Mutations in a minibinder against a Saccharopolyspora antimicrobica protein

The target was a tetratricopeptide repeat-containing protein from Saccharopolyspora antimicrobica.

Target sequence: MQLEEVLASQLQTLGPRDPDTLATRHSLIFLRGLTGDADVAITELEELLTERIAVLGPASPVTLTTRHSLAFFRGQTGDVTGAVSELETVLAAQREIRGDRHPDTLATQQDLEYWRDLN

Starting binder sequence: SIKEVLEEAKEVAELLHEDEKAVVEEFIKKAEELLEGGIPSGAAAILEEGIKILIHQLTMLKKLKREKKEEGEN

The two are predicted to dock like this:
Amino acid sequence: MQLEEVLASQLQTLGPRDPDTLATRHSLIFLRGLTGDADVAITELEELLTERIAVLGPASPVTLTTRHSLAFFRGQTGDVTGAVSELETVLAAQREIRGDRHPDTLATQQDLEYWRDLN
Amino acid sequence: SIKEVLEEAKEVAELLHEDEKAVVEEFIKKAEELLEGGIPSGAAAILEEGIKILIHQLTMLKKLKREKKEEGEN
Repeated sequence: MQLEEVLASQLQTLGPRDPDTLATRHSLIFLRGLTGDADVAITELEELLTERIAVLGPASPVTLTTRHSLAFFRGQTGDVTGAVSELETVLAAQREIRGDRHPDTLATQQDLEYWRDLN
Repeated sequence: SIKEVLEEAKEVAELLHEDEKAVVEEFIKKAEELLEGGIPSGAAAILEEGIKILIHQLTMLKKLKREKKEEGEN
């Protein structure tokens, strides 16, 4: 797996908290989750989220993207309550930072309606 | 646009070794199926961002392989 080799190299040369290292982790988790291992992806995204909060803070766009990915996979595995909870956290941050009418805020709101409508 | 990003991902996938290419193409296919099946706009944005991250990492993979080869020539 060539992407795993990229991650290994980044861990040695850049360190585990470098933004490029974390971005490679996110890509690998998302790829693996979409192609089969959604439950594993959830666990790994929870770990990545902790790292990104520590490095960049809870409201960083990259941190919010990680929460959105986590919500997506929780929804895909049937954890609709968990998906809604993550998106509510994302939505609150987006409203405070960018306002109710920002495209990202509206997209998150549509995702919340989608998951809520399924149950 | 997510269509433009998917086309770029397909182009980058053609540069990969067959094992890597197959994995990326499966990802692209699943992304296209989700879009066709009607996903919410926020989920589409997450897919778009995931694909952009993937393209970036594949570009870095090519650069890192070049640098690793040069260092290992000694």

All structures described here, and every gain, loss or tie in binding, were computed rather than measured.

The first variant was F27W+A43I. In the starting binder, F27 on helix 2 lay against target F30, L31 and L34, while A43 on helix 3 touched target F72 and made a backbone hydrogen bond to target D111. When the pair was modeled, the complex was greatly stabilized, and this variant became the current lead. W27 contacted target M1, L3, L31 and T35, and I43 added target F30 and H68 to the alanine's contacts. The larger side chains probably buried more nonpolar surface, though neither mutation was tested alone.

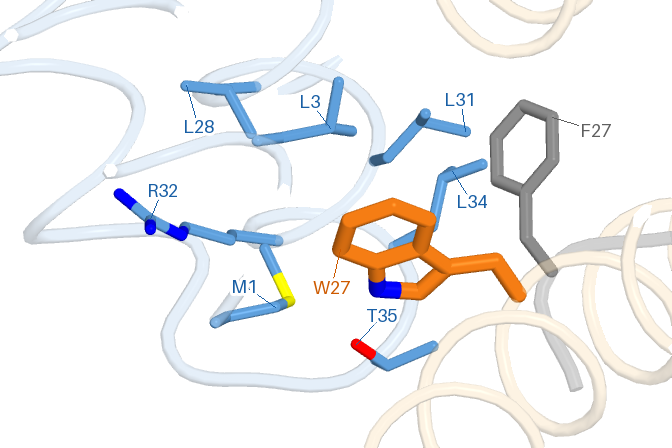
F27W beside target M1, L3, L31, L34 and T35, with the old side chain in gray, the new one in orange and target residues in blue. Each close-up shows one of several predicted models, with close polar atoms joined by dashes; the text follows the consensus of the predictions, so the two can differ.

P40V+L47Q changed a loop proline that rested on target D111 and Y114 and a helix 3 leucine that covered target F30. The variant was dropped, with far weaker binding predicted. It could not be placed reliably on the target, so its contacts were unknown. A polar amide may have been a poor partner for the phenylalanine ring, but the loop mutation could also have contributed.

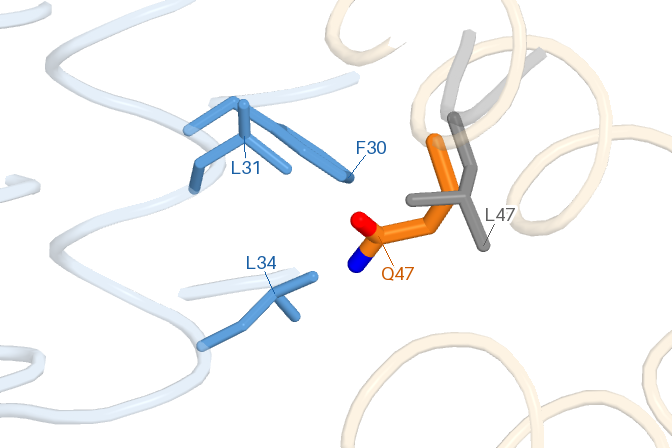
L47Q overlaid on the lead's pose, near target F30, L31 and L34.

L47G+L58H replaced two helix 3 leucines, the one on target F30 and another against target Q2 and L3. The predicted verdict was a severely impaired binder, again without a dependable bound structure. Glycine removes the side chain and tends to loosen a helix, and histidine is more polar than leucine. Both variants lacking L47 fared badly, which suggested that it mattered, although each carried a second mutation.

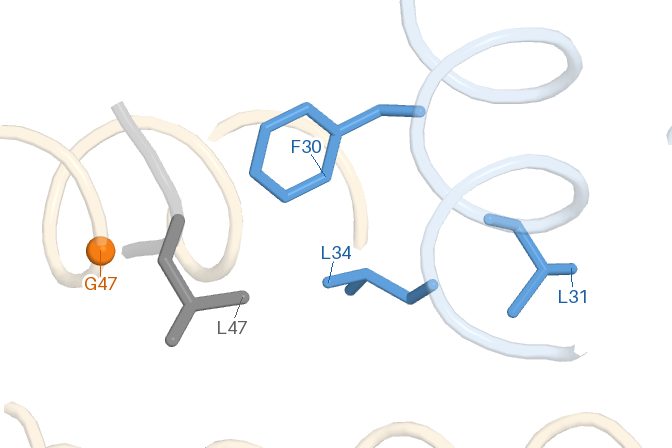
L47G with target F30, L31 and L34.

In E20K+K65M, the original helix 2 glutamate had hydrogen-bonded to target Q2, and the helix 3 lysine had formed a salt bridge with target E5. The modeled complex was destabilized, and the lead stood. K20 still touched target Q2 but made no hydrogen bond, and M65 found no lasting partner. Losing these polar interactions was the likely cost, with the share of each unresolved.

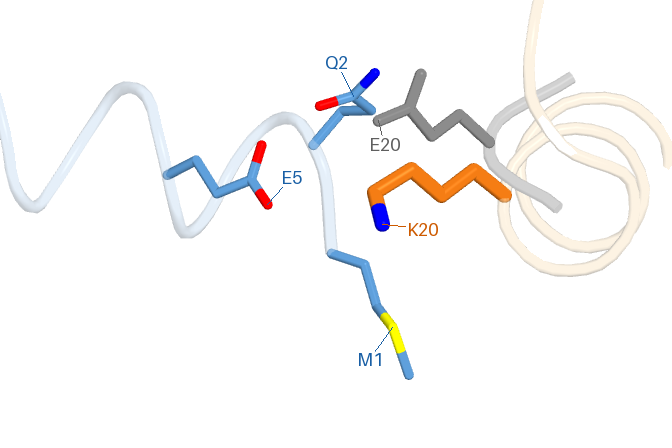
E20K near target M1, Q2 and E5.

E49D shortened an acidic side chain on helix 3 that had no persistent contact with the target. It brought no real gain or loss in predicted binding and was not carried forward. D49 also stayed clear of the target, so a neutral result was reasonable for a mutation that preserved the charge.

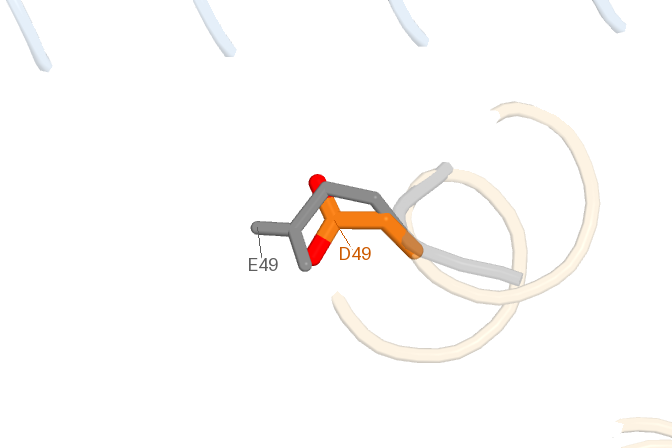
E49D, with no target residue near enough to be drawn.

L34W+L61N altered binder L34 on helix 2, which met the target's own L34, and binder L61 on helix 3, which lay on target Q2 and V6. The computed verdict was a much poorer binder, and the lead was retained. No trustworthy arrangement of the complex emerged. Tryptophan might have crowded the first site, or asparagine might have given up useful nonpolar packing at the second.

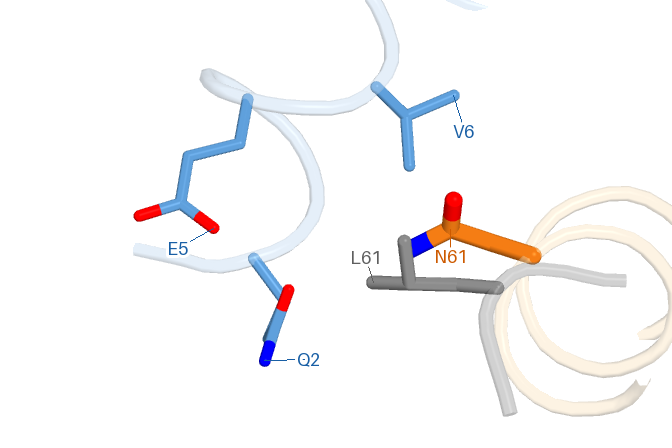
L61N beside target Q2, E5 and V6.

E26R reversed the charge of a helix 2 residue that leaned on target T35. When it was modeled, the stability of the complex was essentially unaffected, and the lead kept E26. R26 only grazed the threonine, suggesting that neither this contact nor the charge here counted for much.

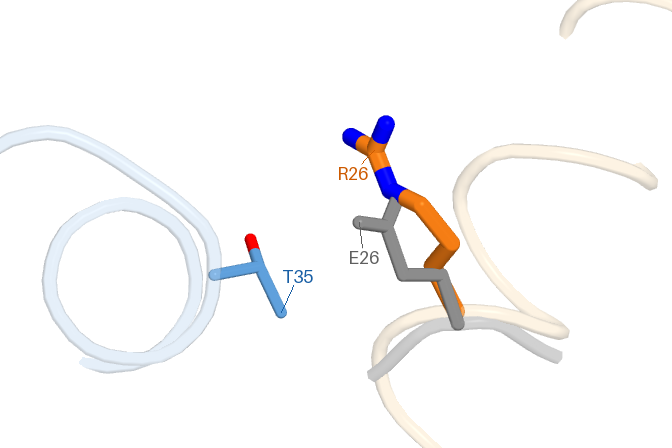
E26R next to target T35.

I43P replaced the isoleucine near the start of helix 3 that contacted target F30, H68 and F72 and bonded through its backbone to target D111. This variant was dropped, as it was predicted to bind worse. P43 retained only the contact with target F72. Proline has no backbone amide hydrogen to donate to an aspartate, and the missing bond, perhaps along with the reduced packing, probably explained the decline.

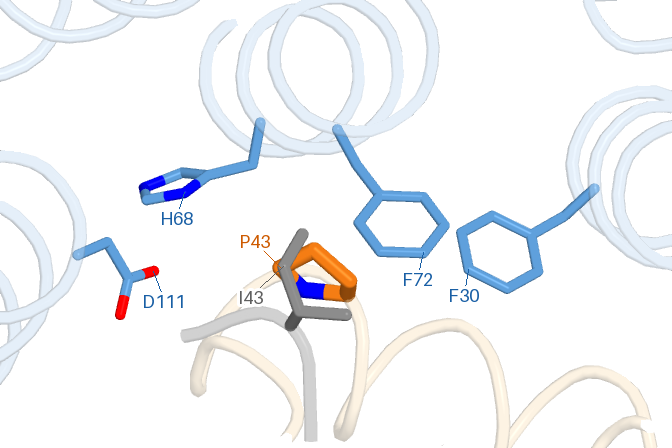
I43P among target F30, H68, F72 and D111.

P40L+S41P changed the junction between the loop and helix 3. P40 had rested on target D111 and Y114, and S41 had hydrogen-bonded to target Q110 and, through its backbone, to D111. The predicted verdict was an improved binder, which became the current lead. L40 kept the proline's partners and reached target F72, while P41 traded the serine's bonds for packing against target A107 and Q110. Nearby, binder I39 came against target Y114. Leucine may have covered the aromatic patch better, and proline often suits the first position of a helix, but their effects were not separated.

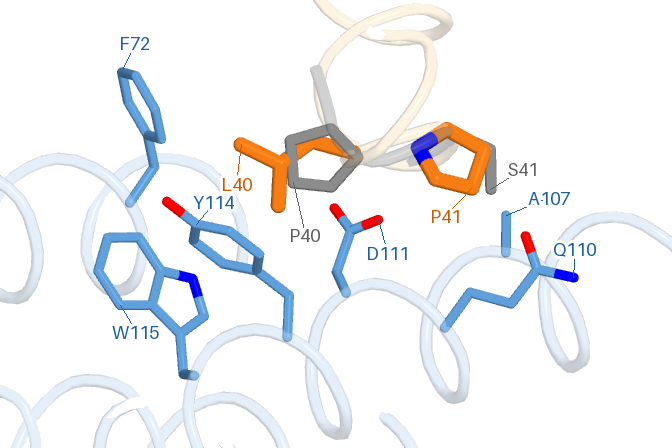
P40L+S41P with target F72, A107, Q110, D111, Y114 and W115.

L16Y+P41M exchanged a loop leucine that just brushed target Q2 and the new proline on target A107 and Q110. In the model the complex became less stable, so neither mutation was kept. Y16 settled against target Q2, and M41 held the proline's contacts while restoring the backbone bond to target D111. These contacts did not explain the decline. One possibility was that proline's rigidity had helped to hold the start of the helix in shape.

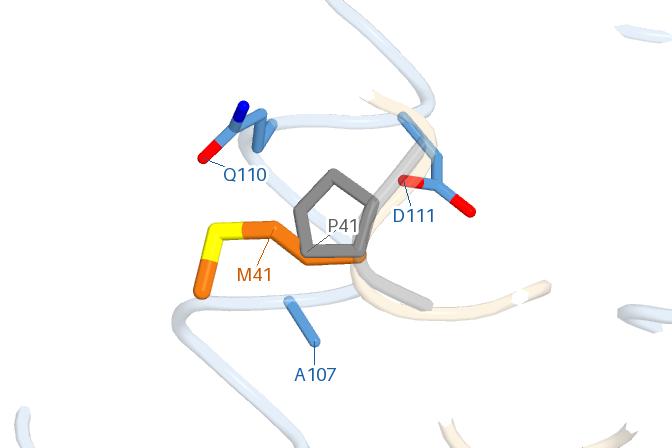
P41M beside target A107, Q110 and D111.

L58W enlarged a helix 3 residue that, in the current lead, touched only target L3. The variant was a keeper, with better predicted binding, and took over as lead. W58 spread across target M1, L3 and V6 and hydrogen-bonded to the backbone of M1. Binder E20 gained a bond to the backbone of target L3, and binder Q57 one to target Q10, while binder V23 and W27 lost touch with target M1. The indole probably suited this end of the target by combining a broad nonpolar face with a hydrogen bond donor.

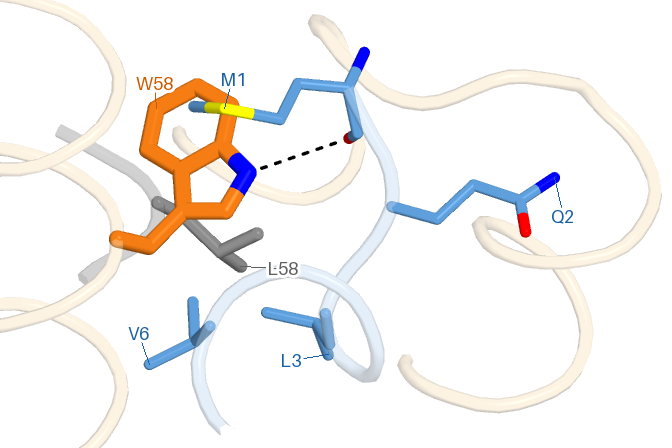
L58W with target M1, Q2, L3 and V6.

L40H+L54Y replaced the loop leucine on target F72, D111 and Y114 and a helix 3 leucine on target S27 and L28. The computed verdict was a greatly impaired binder, leaving the lead unchanged. H40 made only glancing contact with target D111, and Y54 lay against target Q2 instead of the leucine's partners. Hydrogen bonds elsewhere disappeared, including that between the backbone of binder G50 and target S27. Histidine seemed a poor cover for the aromatic patch, and tyrosine may not have fit the leucine's space.

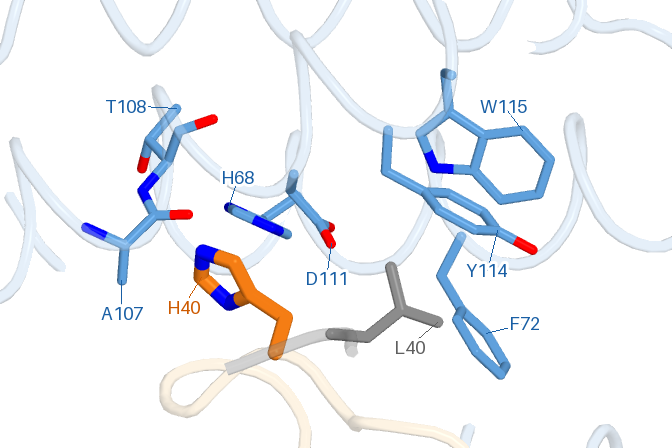
L40H near target F72, D111, Y114 and W115.

I51L+L54E changed neighbors on one face of helix 3, where I51 touched target L31 and L54 touched target S27 and L28. Modeling showed a strongly destabilized complex, and the variant was set aside. L51 had no consistent partner, while E54 bonded to the backbone of target Q2 and L3, and binder E20 lost its hold on those residues. Like tyrosine, glutamate at position 54 left the site on target S27 and L28, hinting that it called for a moderately sized aliphatic side chain. I51L may have added to the loss.

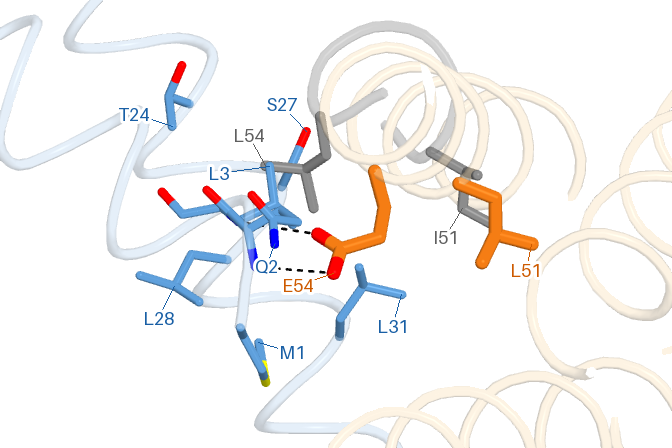
I51L+L54E with target Q2, L3, S27, L28 and L31.

E26A trimmed the helix 2 glutamate that lay against target T35. Predicted binding was about the same, and the mutation was not adopted. A26 scarcely reached the threonine. With acidic, basic and small side chains all faring alike, this position appeared to be peripheral.

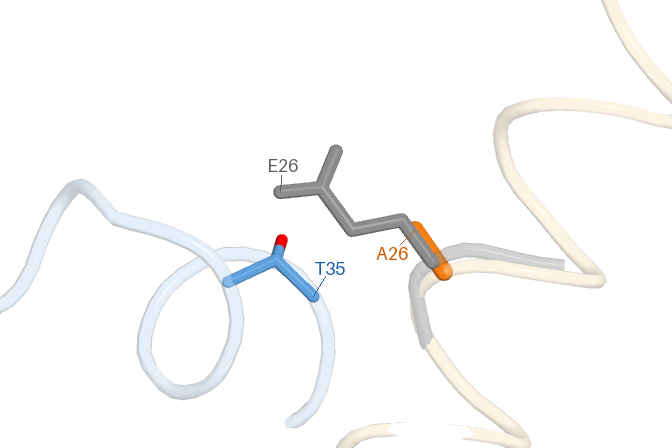
E26A next to target T35.

A44K+G50A altered two small helix 3 residues. A44 had no regular contact with the target, and G50 made a backbone hydrogen bond to target S27. The predicted verdict was a greatly improved binder, and it became the current lead. A50 kept the bond and also packed against the serine, while K44 stayed off the target. Binder L40 reached target W115, although binder I43 drew away from target F30 and H68. Alanine may have filled a small gap and steadied the helix, and lysine may have complemented the acidic target at a distance, so neither could take sole credit.

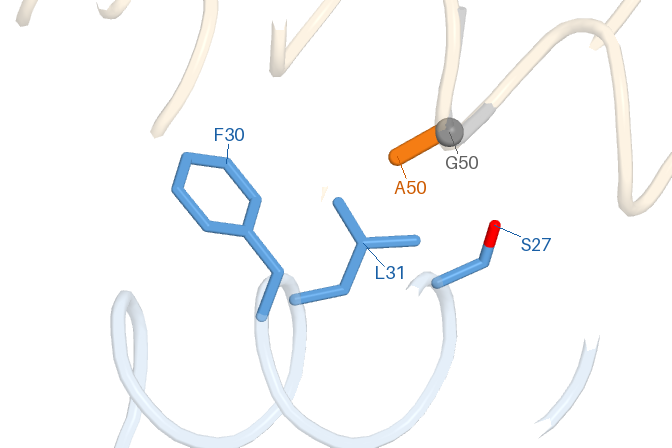
G50A beside target S27, F30 and L31.

D19E lengthened a helix 2 aspartate that had marginal contact with target Q2. When it was modeled, the complex was about as stable as before, and the lead kept D19. E19 made no sustained contact, which suggested that the original one had contributed little.

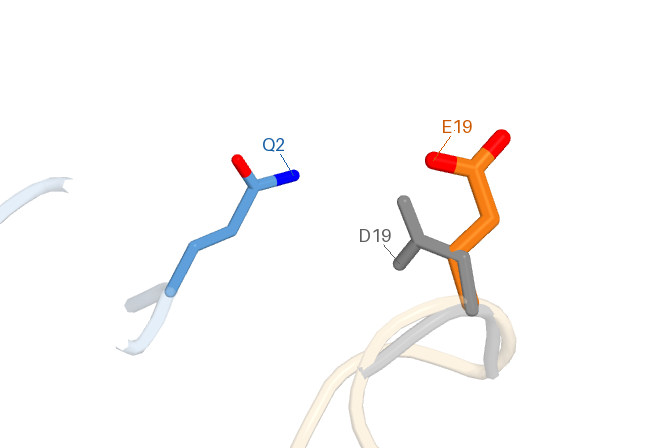
D19E near target Q2.

The best design overall carried F27W+P40L+S41P+A43I+A44K+G50A+L58W. Its interface was modeled with confidence, and it was predicted to bind far better than the starting design.

Final binder sequence: SIKEVLEEAKEVAELLHEDEKAVVEEWIKKAEELLEGGILPGIKAILEEAIKILIHQWTMLKKLKREKKEEGEN

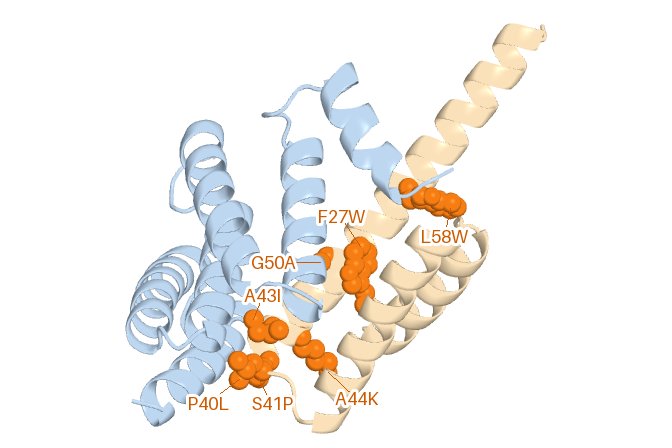
The final complex, with the target in pale blue, the binder in pale orange and side chains that differ from the start as orange spheres.

The predictions favored a mostly nonpolar face along binder helix 3, supported by W27 on helix 2 and secured at both ends. At one end, they favored leucine at binder position 40 over target F72, Y114 and W115, proline at 41, and free backbone amides on binder G42 and I43 for target D111. In the middle, the preferred binder side chains were aliphatic, with L47 on target F30, a small A50 on target S27, I51 on target L31, and L54 on target S27 and L28. At the other end, tryptophan at binder position 58 covered target M1, L3 and V6 and gave the only gain traced to a single mutation. Beside it, the models preferred an acidic binder E20 bonding to the target's N-terminal backbone and a basic binder K65 pairing with target E5.

The predictions disfavored proline at binder position 43. On the less certain evidence of paired mutations, they also disfavored glutamine or glycine at 47, tyrosine or glutamate at 54, histidine at 40 or 58, tryptophan at 34, asparagine at 61, and giving up P41, E20 or K65. The mutations tried at binder positions 19, 26 and 49 made little predicted difference.